# Designing a minibinder for a DinB family protein

The target is a DinB family protein from Flavobacteriaceae, possibly a single domain of it. Its site centres on strands bearing two leucines and a proline, bordered by polar and charged residues in loops and helices.

Target sequence: MKVTSLSPSEYPEFYKTYIDKVPTDLDLLEALEKGRTTVLDAFKSIPEAKLSWRYASGKWTIKEVFQHIIDTERVFSYRCFRISRRDKTNLPGFEQDDFVATSNANEKSLDDLIEAYEAVRRNTMVLLKEMSETEFKHLGLVSGNPMSARAAAFVIVGHEIHHLQVLQQKYL

The binder has 80 residues and meets the site with helices 2 and 3.

Starting binder: SKAEEKRLEGFSSAQFEREIRNIIKSIQRIKRLIARLSAMGDEDAKELVESAKELLAAQQKKLALHRRMYGKNKARRAAQ

All structures and binding outcomes here are computed, not measured. Each trial makes swaps in the running best, initially the starting binder, and is judged against it. Swaps always name binder residues and carry forward only where stated.

## Both helices against the target's strands

Problem 1. Binder Leu55 rests against target Lys88, Leu139, Gly140 and Leu141, and binder Ala58 against that same lysine. Does L55F+A58Y strengthen, weaken or preserve binding?

Solution. It weakens binding, by this estimate. No reliable bound arrangement emerges, perhaps because two aromatic rings crowd a closely fitted part of helix 3.

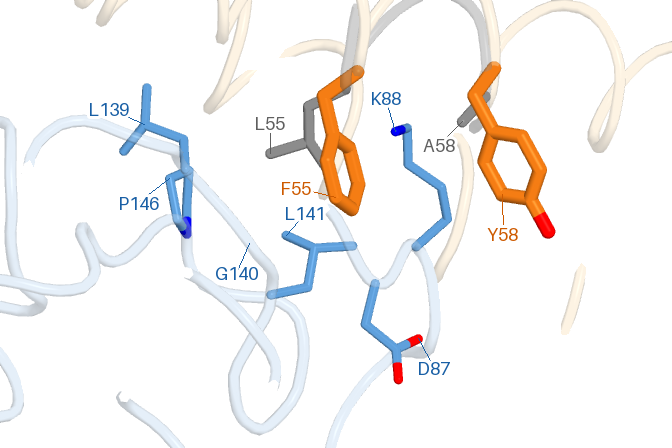
L55F+A58Y near target Lys88, Leu139 and Leu141, with old side chains gray, new ones orange and target residues blue. Each close-up shows one of several predicted models, with close polar atoms joined by dashes; a bond that most other predictions lack is treated as absent in the text.

Problem 2. Binder Arg29 hydrogen-bonds to target Asn145 and the Gly144 backbone, while binder Leu48 contacts target Glu10, Lys137 and Leu139. How does R29S+L48R alter recognition of the target?

Solution. Predicted recognition worsens greatly, and the binder's placement becomes uncertain. Serine may be too short for those bonds, and arginine would bring positive charge beside target Lys137.

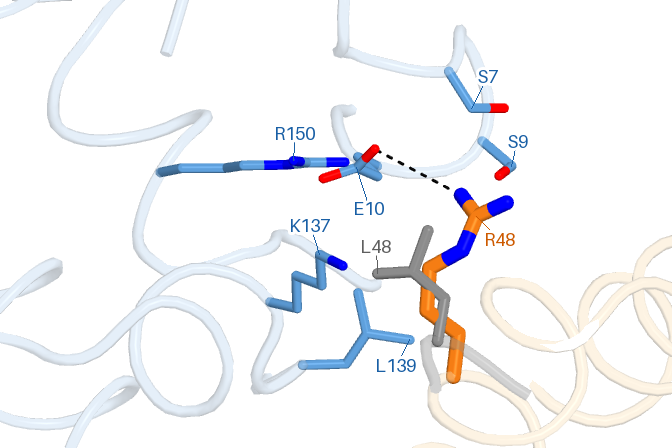
L48R with target Glu10, Lys137, Leu139 and Arg150.

Problem 3. Binder Ser26 touches target Leu141 and hydrogen-bonds to the Gly144 backbone. Binder Leu33 lies against target Ser9, Leu139 and Pro146. Assume S26L+L33S is introduced. Is binding predicted to drop?

Solution. Yes, it is predicted to drop, with no dependable complex to inspect. Losing the nonpolar packing of binder Leu33 is a plausible cause, though the swaps cannot be separated.

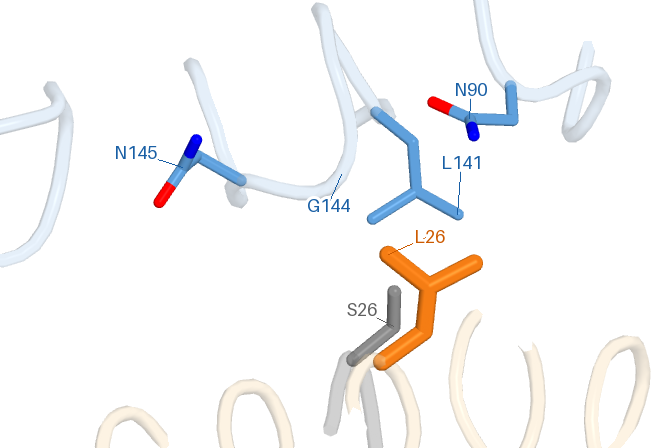
S26L with target Leu141 and Gly144.

Problem 4. Binder Arg36 hydrogen-bonds to target Ser9, and binder Leu55 covers target Lys88 and Leu139 through Leu141. Is R36P+L55F likely to strengthen, weaken or preserve binding?

Solution. It weakens binding sharply, by this estimate, leaving the bound geometry unresolved. Proline probably disrupts helix 2, and phenylalanine may fit poorly in leucine's place.

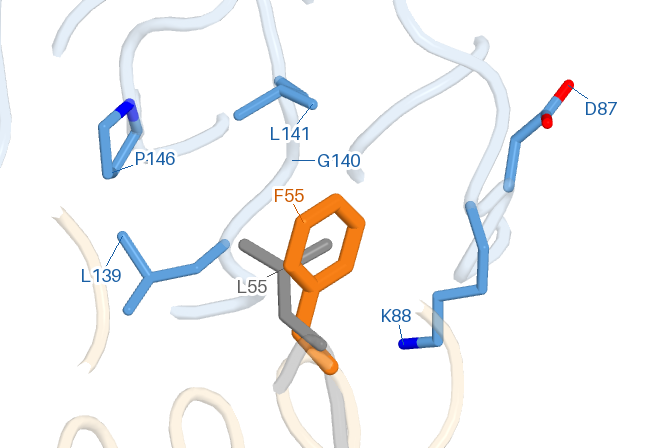
L55F with target Lys88, Leu139, Gly140 and Leu141.

Problem 5. Binder Leu33 and Ser51 both touch target Leu139, and the serine hydrogen-bonds to its backbone. How does L33H+S51V change recognition?

Solution. Modelled recognition is far worse, and the binder cannot be placed reliably. Valine lacks the hydroxyl for that bond, while histidine may be too polar for this patch.

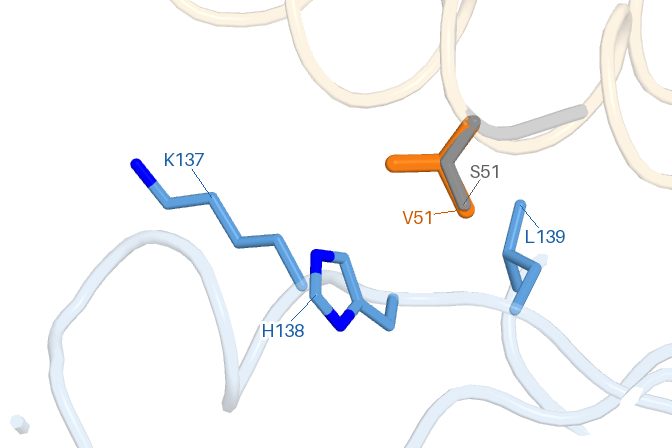
S51V laid onto the earlier design's pose, beside target Lys137, His138 and Leu139.

Problem 6. Binder Ser26 and Arg29, on helix 2, both hydrogen-bond to the backbone of target Gly144. The arginine also engages target Asn145 and Pro146. With S26A+R29N, is binding predicted to drop?

Solution. No, it is predicted to rise, and both swaps enter the running best. Binder Asn29 keeps both of arginine's hydrogen bonds and its proline contact. Binder Ala26 loses its bond but still touches target Leu141 and Gly144. Elsewhere, binder Ile30 gains contact with target Leu141, and binder Arg36 loses its bond to target Ser9. Shorter side chains may let helix 2 settle more snugly.

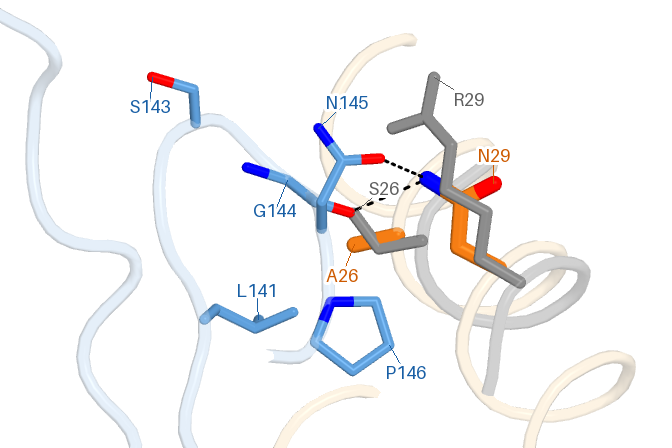
S26A+R29N with target Leu141, Gly144, Asn145 and Pro146.

## Helix 3 and the target's lysines

Problem 7. Binder Leu48 sits against target Glu10, Lys137 and Leu139, and binder Glu54 forms salt bridges with target Arg86 and Lys88. Does L48A+E54D strengthen, weaken or preserve binding?

Solution. It weakens binding greatly, by this estimate. The alanine only grazes target Leu139, and the aspartate hardly reaches target Lys88. Binder Leu33, Leu37 and Met40 also lose contacts. Both replacements seem too short for their partners.

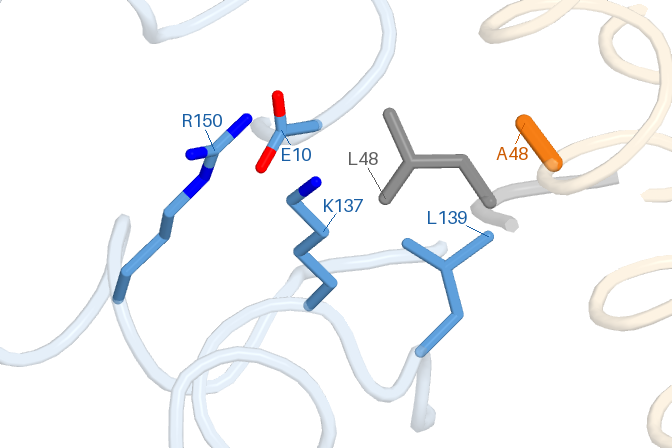
L48A with target Glu10, Lys137 and Leu139.

Problem 8. Binder Leu48 contacts target Glu10, Lys137 and Leu139. Binder Gln59 touches target Leu141 and hydrogen-bonds to the Lys88 backbone. How does L48Q+Q59L alter recognition?

Solution. Predicted recognition worsens. Binder Gln48 keeps leucine's partners and adds hydrogen bonds to target Glu10 and the Lys137 backbone. Binder Leu59 keeps the packing but loses the bond, and binder Leu37, Met40 and Glu47 each lose a contact. The new bonds may not repay the cost of taking a polar group out of water.

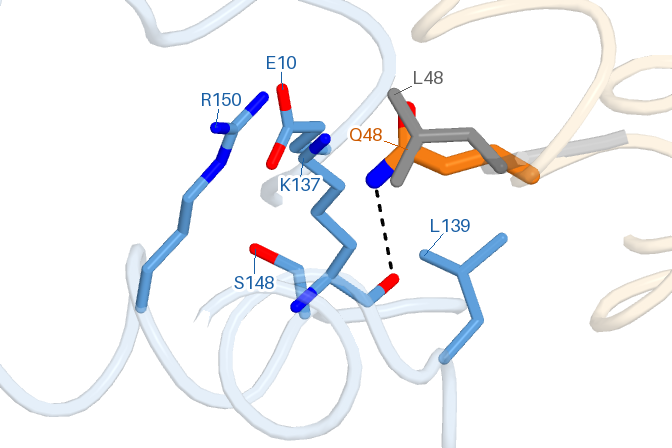
L48Q with target Glu10, Lys137 and Leu139.

## The strands and their flanking loops

Problem 9. Binder Asn29 hydrogen-bonds to target Gly144 and Asn145, while binder Arg36 merely brushes target Ser9. Assume N29W+R36Y is introduced. Is binding expected to drop?

Solution. Yes, it is expected to drop. The tryptophan leans on target Asn145 and Pro146 and the tyrosine on target Ser9, but both hydrogen bonds vanish, and binder Ala26, Ile30 and Leu37 lose contacts. The rings may prop helix 2 away from the surface.

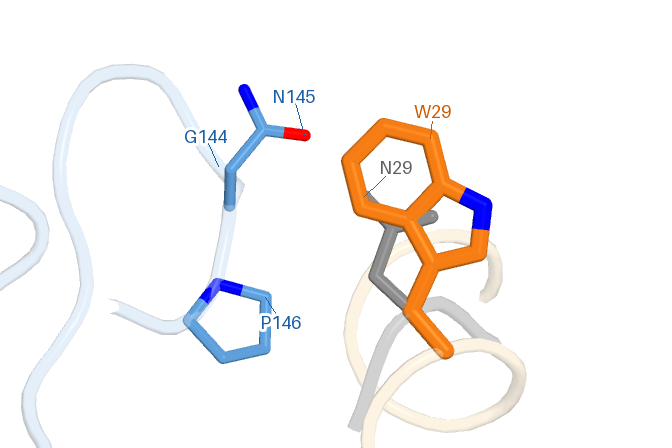
N29W with target Gly144, Asn145 and Pro146.

Problem 10. Binder Leu33 and Leu55 meet target Leu139 from different helices, also touching target Pro146 and Leu141 respectively. Does L33F+L55Y strengthen, weaken or preserve binding?

Solution. It weakens binding severely, by this estimate, and no trustworthy complex results. The central patch probably accommodates leucines more easily than broad, rigid rings.

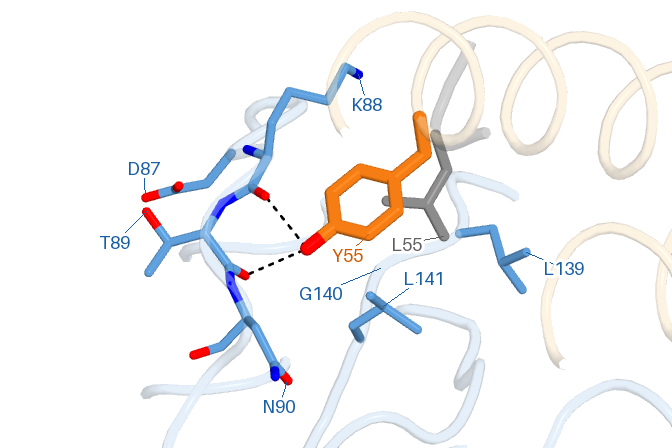
L55Y with target Lys88, Leu139 and Leu141.

Problem 11. Binder Asp44 forms salt bridges with target Lys137 and Arg150, and binder Leu55 covers target Lys88 and Leu139 through Leu141. What does D44S+L55Y do to recognition?

Solution. Computed recognition worsens greatly, with the binder's position left in doubt. Serine removes a complementary charge, which may compound a poor fit by tyrosine.

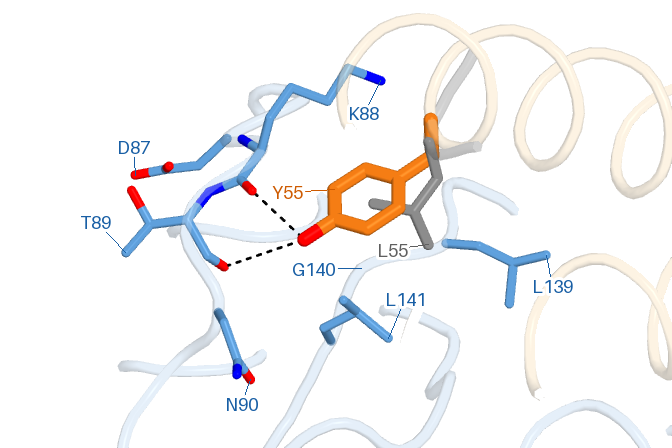
L55Y with target Lys88, Asn90, Gly140 and Leu141.

Problem 12. Binder Ala26 touches target Leu141 and Gly144, and binder Asp44 pairs with target Lys137 and Arg150. Given A26Y+D44E, is binding predicted to drop?

Solution. No, it is predicted to stay about level, so the running best stands. Binder Tyr26 keeps alanine's contacts and hydrogen-bonds to target Asn90. Binder Glu44 still touches target Lys137 but forms a salt bridge only with Arg150. Binder Arg36 regains its bond to target Ser9, while binder Leu48 loses target Leu139. Gains and losses plausibly cancel.

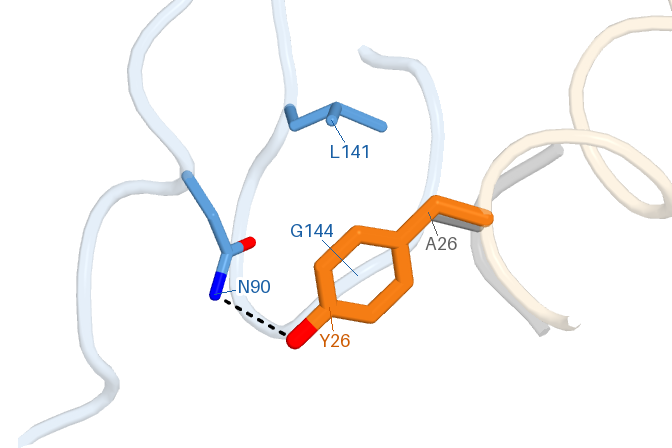
A26Y with target Asn90, Leu141 and Gly144.

## The polar rim and the neighbouring leucines

Problem 13. Binder Glu47 forms a salt bridge with target Lys137, and binder Leu55 rests on target Lys88 and Leu139 through Leu141. Does E47S+L55I strengthen, weaken or preserve binding?

Solution. It weakens binding, by this estimate. Isoleucine retains all of leucine's partners, but serine scarcely reaches target Lys137. Target Lys88 also loses its salt bridge with binder Glu54 and its backbone bond with binder Gln59. These polar losses may explain the decline.

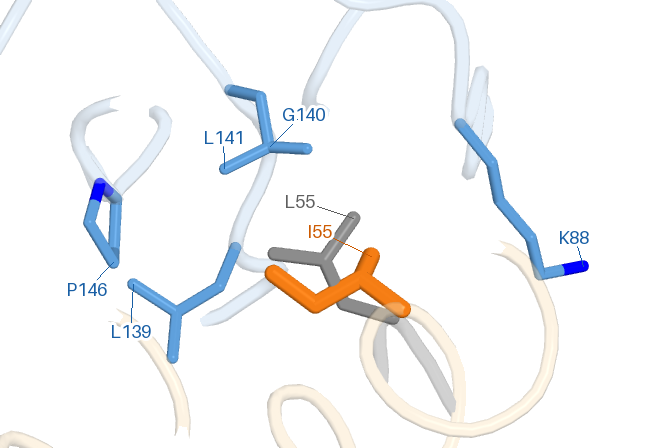
L55I with target Lys88, Leu139, Gly140 and Leu141.

Problem 14. Binder Glu47 and Leu48 both lie against target Lys137, with the leucine also reaching target Glu10 and Leu139. How does E47S+L48S alter recognition?

Solution. Predicted recognition is much worse. Binder Ser47 makes no lasting contact, and binder Ser48 only skims target Leu139. Binder Leu33 and Met40 lose contacts, and binder Asp44 loses its bridge to target Arg150. Two small side chains likely leave this region underfilled.

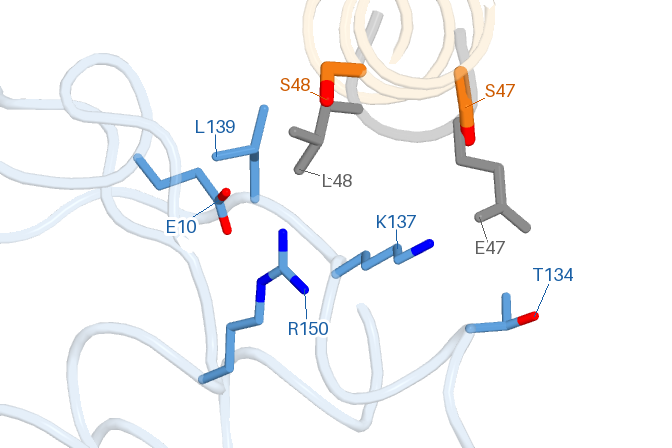
E47S+L48S with target Glu10, Lys137 and Leu139.

Problem 15. Binder Met40 touches target Ser7, and binder Glu47 pairs with target Lys137. Assume M40N+E47W is introduced. Is binding predicted to drop?

Solution. No, it is predicted to stay roughly level, and neither swap is kept. The asparagine has no stable partner, while the tryptophan lies against target Glu10 and Lys137. Its broad surface may offset the missing salt bridge and the contacts lost by binder Leu33, Asp44 and Leu48.

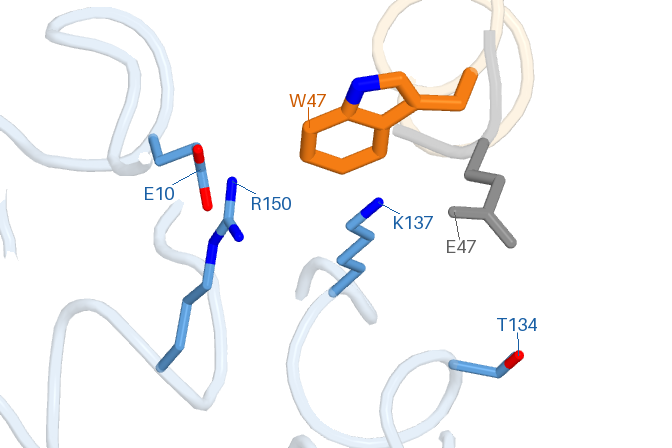
E47W with target Glu10 and Lys137.

Problem 16. Binder Met40 rests against target Ser7, and binder Ala52 has only glancing contact with target Leu139. Does M40E+A52G strengthen, weaken or preserve binding?

Solution. It strengthens binding, by this estimate, and both swaps join the running best. Binder Glu40 hydrogen-bonds to target Ser7, so it may suit this polar loop better than methionine. Binder Ile30 gains target Pro146, while binder Leu33 loses target Ser9. The glycine remains marginal to the interface, and its contacts do not reveal what it contributes.

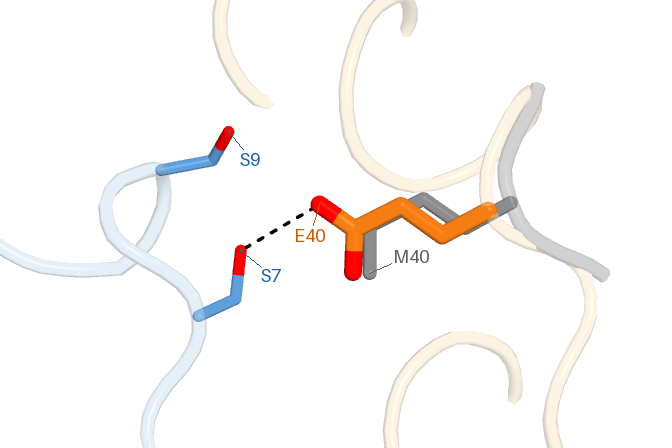
M40E with target Ser7 and Ser9.

Problem 17. Binder Leu48 and Leu55 share target Leu139 and also touch target Lys137 and Lys88 respectively. How does L48V+L55E alter recognition?

Solution. Modelled recognition worsens sharply, with no convincing bound arrangement. Valine may lack the necessary reach, and glutamate probably pays for placing a charge over nonpolar surface, despite the nearby lysine.

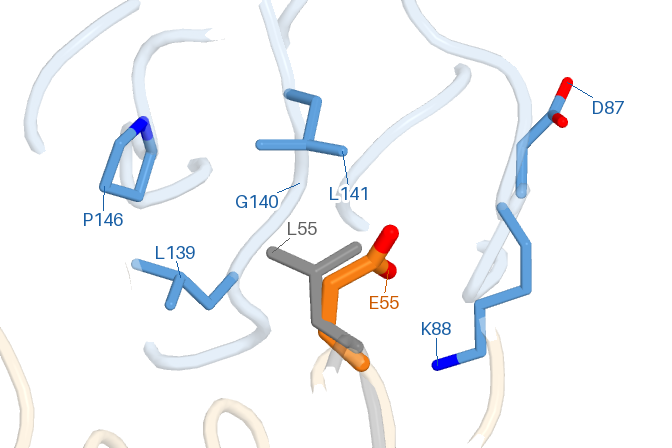
L55E with target Lys88, Leu139 and Leu141.

## The whole interface

The best design comes from trial 16 and carries S26A+R29N+M40E+A52G. It is predicted to bind far better than the starting binder, and its interface is modelled with confidence.

Final binder: SKAEEKRLEGFSSAQFEREIRNIIKAIQNIKRLIARLSAEGDEDAKELVESGKELLAAQQKKLALHRRMYGKNKARRAAQ

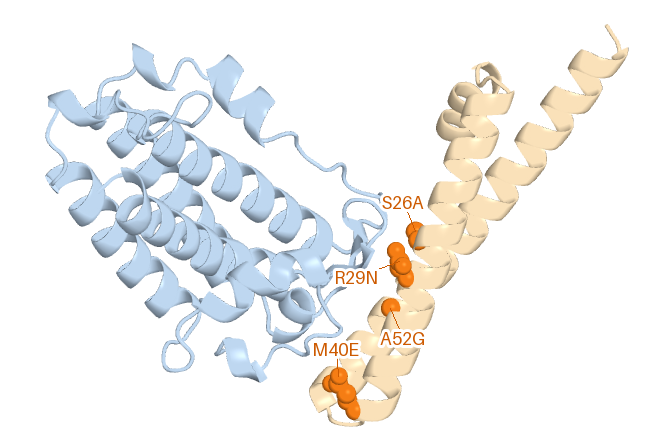
The final complex, with the target pale blue, the binder pale orange and side chains that differ from the start as orange spheres.

Every trial pairs two swaps, so lessons about single positions are inferences. At the centre, the predictions favor leucines at binder positions 33, 48 and 55 around target Leu139, with binder Ile30 covering target Leu141 and Pro146. Beside these, they favor polar side chains that reach the target's backbone: binder Asn29, Ser51 and Gln59 bond to target Gly144, Leu139 and Lys88 respectively.

At the rim, the predictions favor acidic side chains. Binder Asp44 pairs with target Lys137 and Arg150, binder Glu47 with target Lys137, and binder Glu54 with target Arg86 and Lys88, while binder Glu40 hydrogen-bonds to target Ser7. Alanine suits binder position 26, although both 26 and 47 appear to have room for an aromatic ring.

The predictions argue against aromatic or polar replacements at binder positions 33 and 55, shorter or polar ones at 48, proline within helix 2, and swaps that give up backbone hydrogen bonds or salt bridges without supplying new contacts.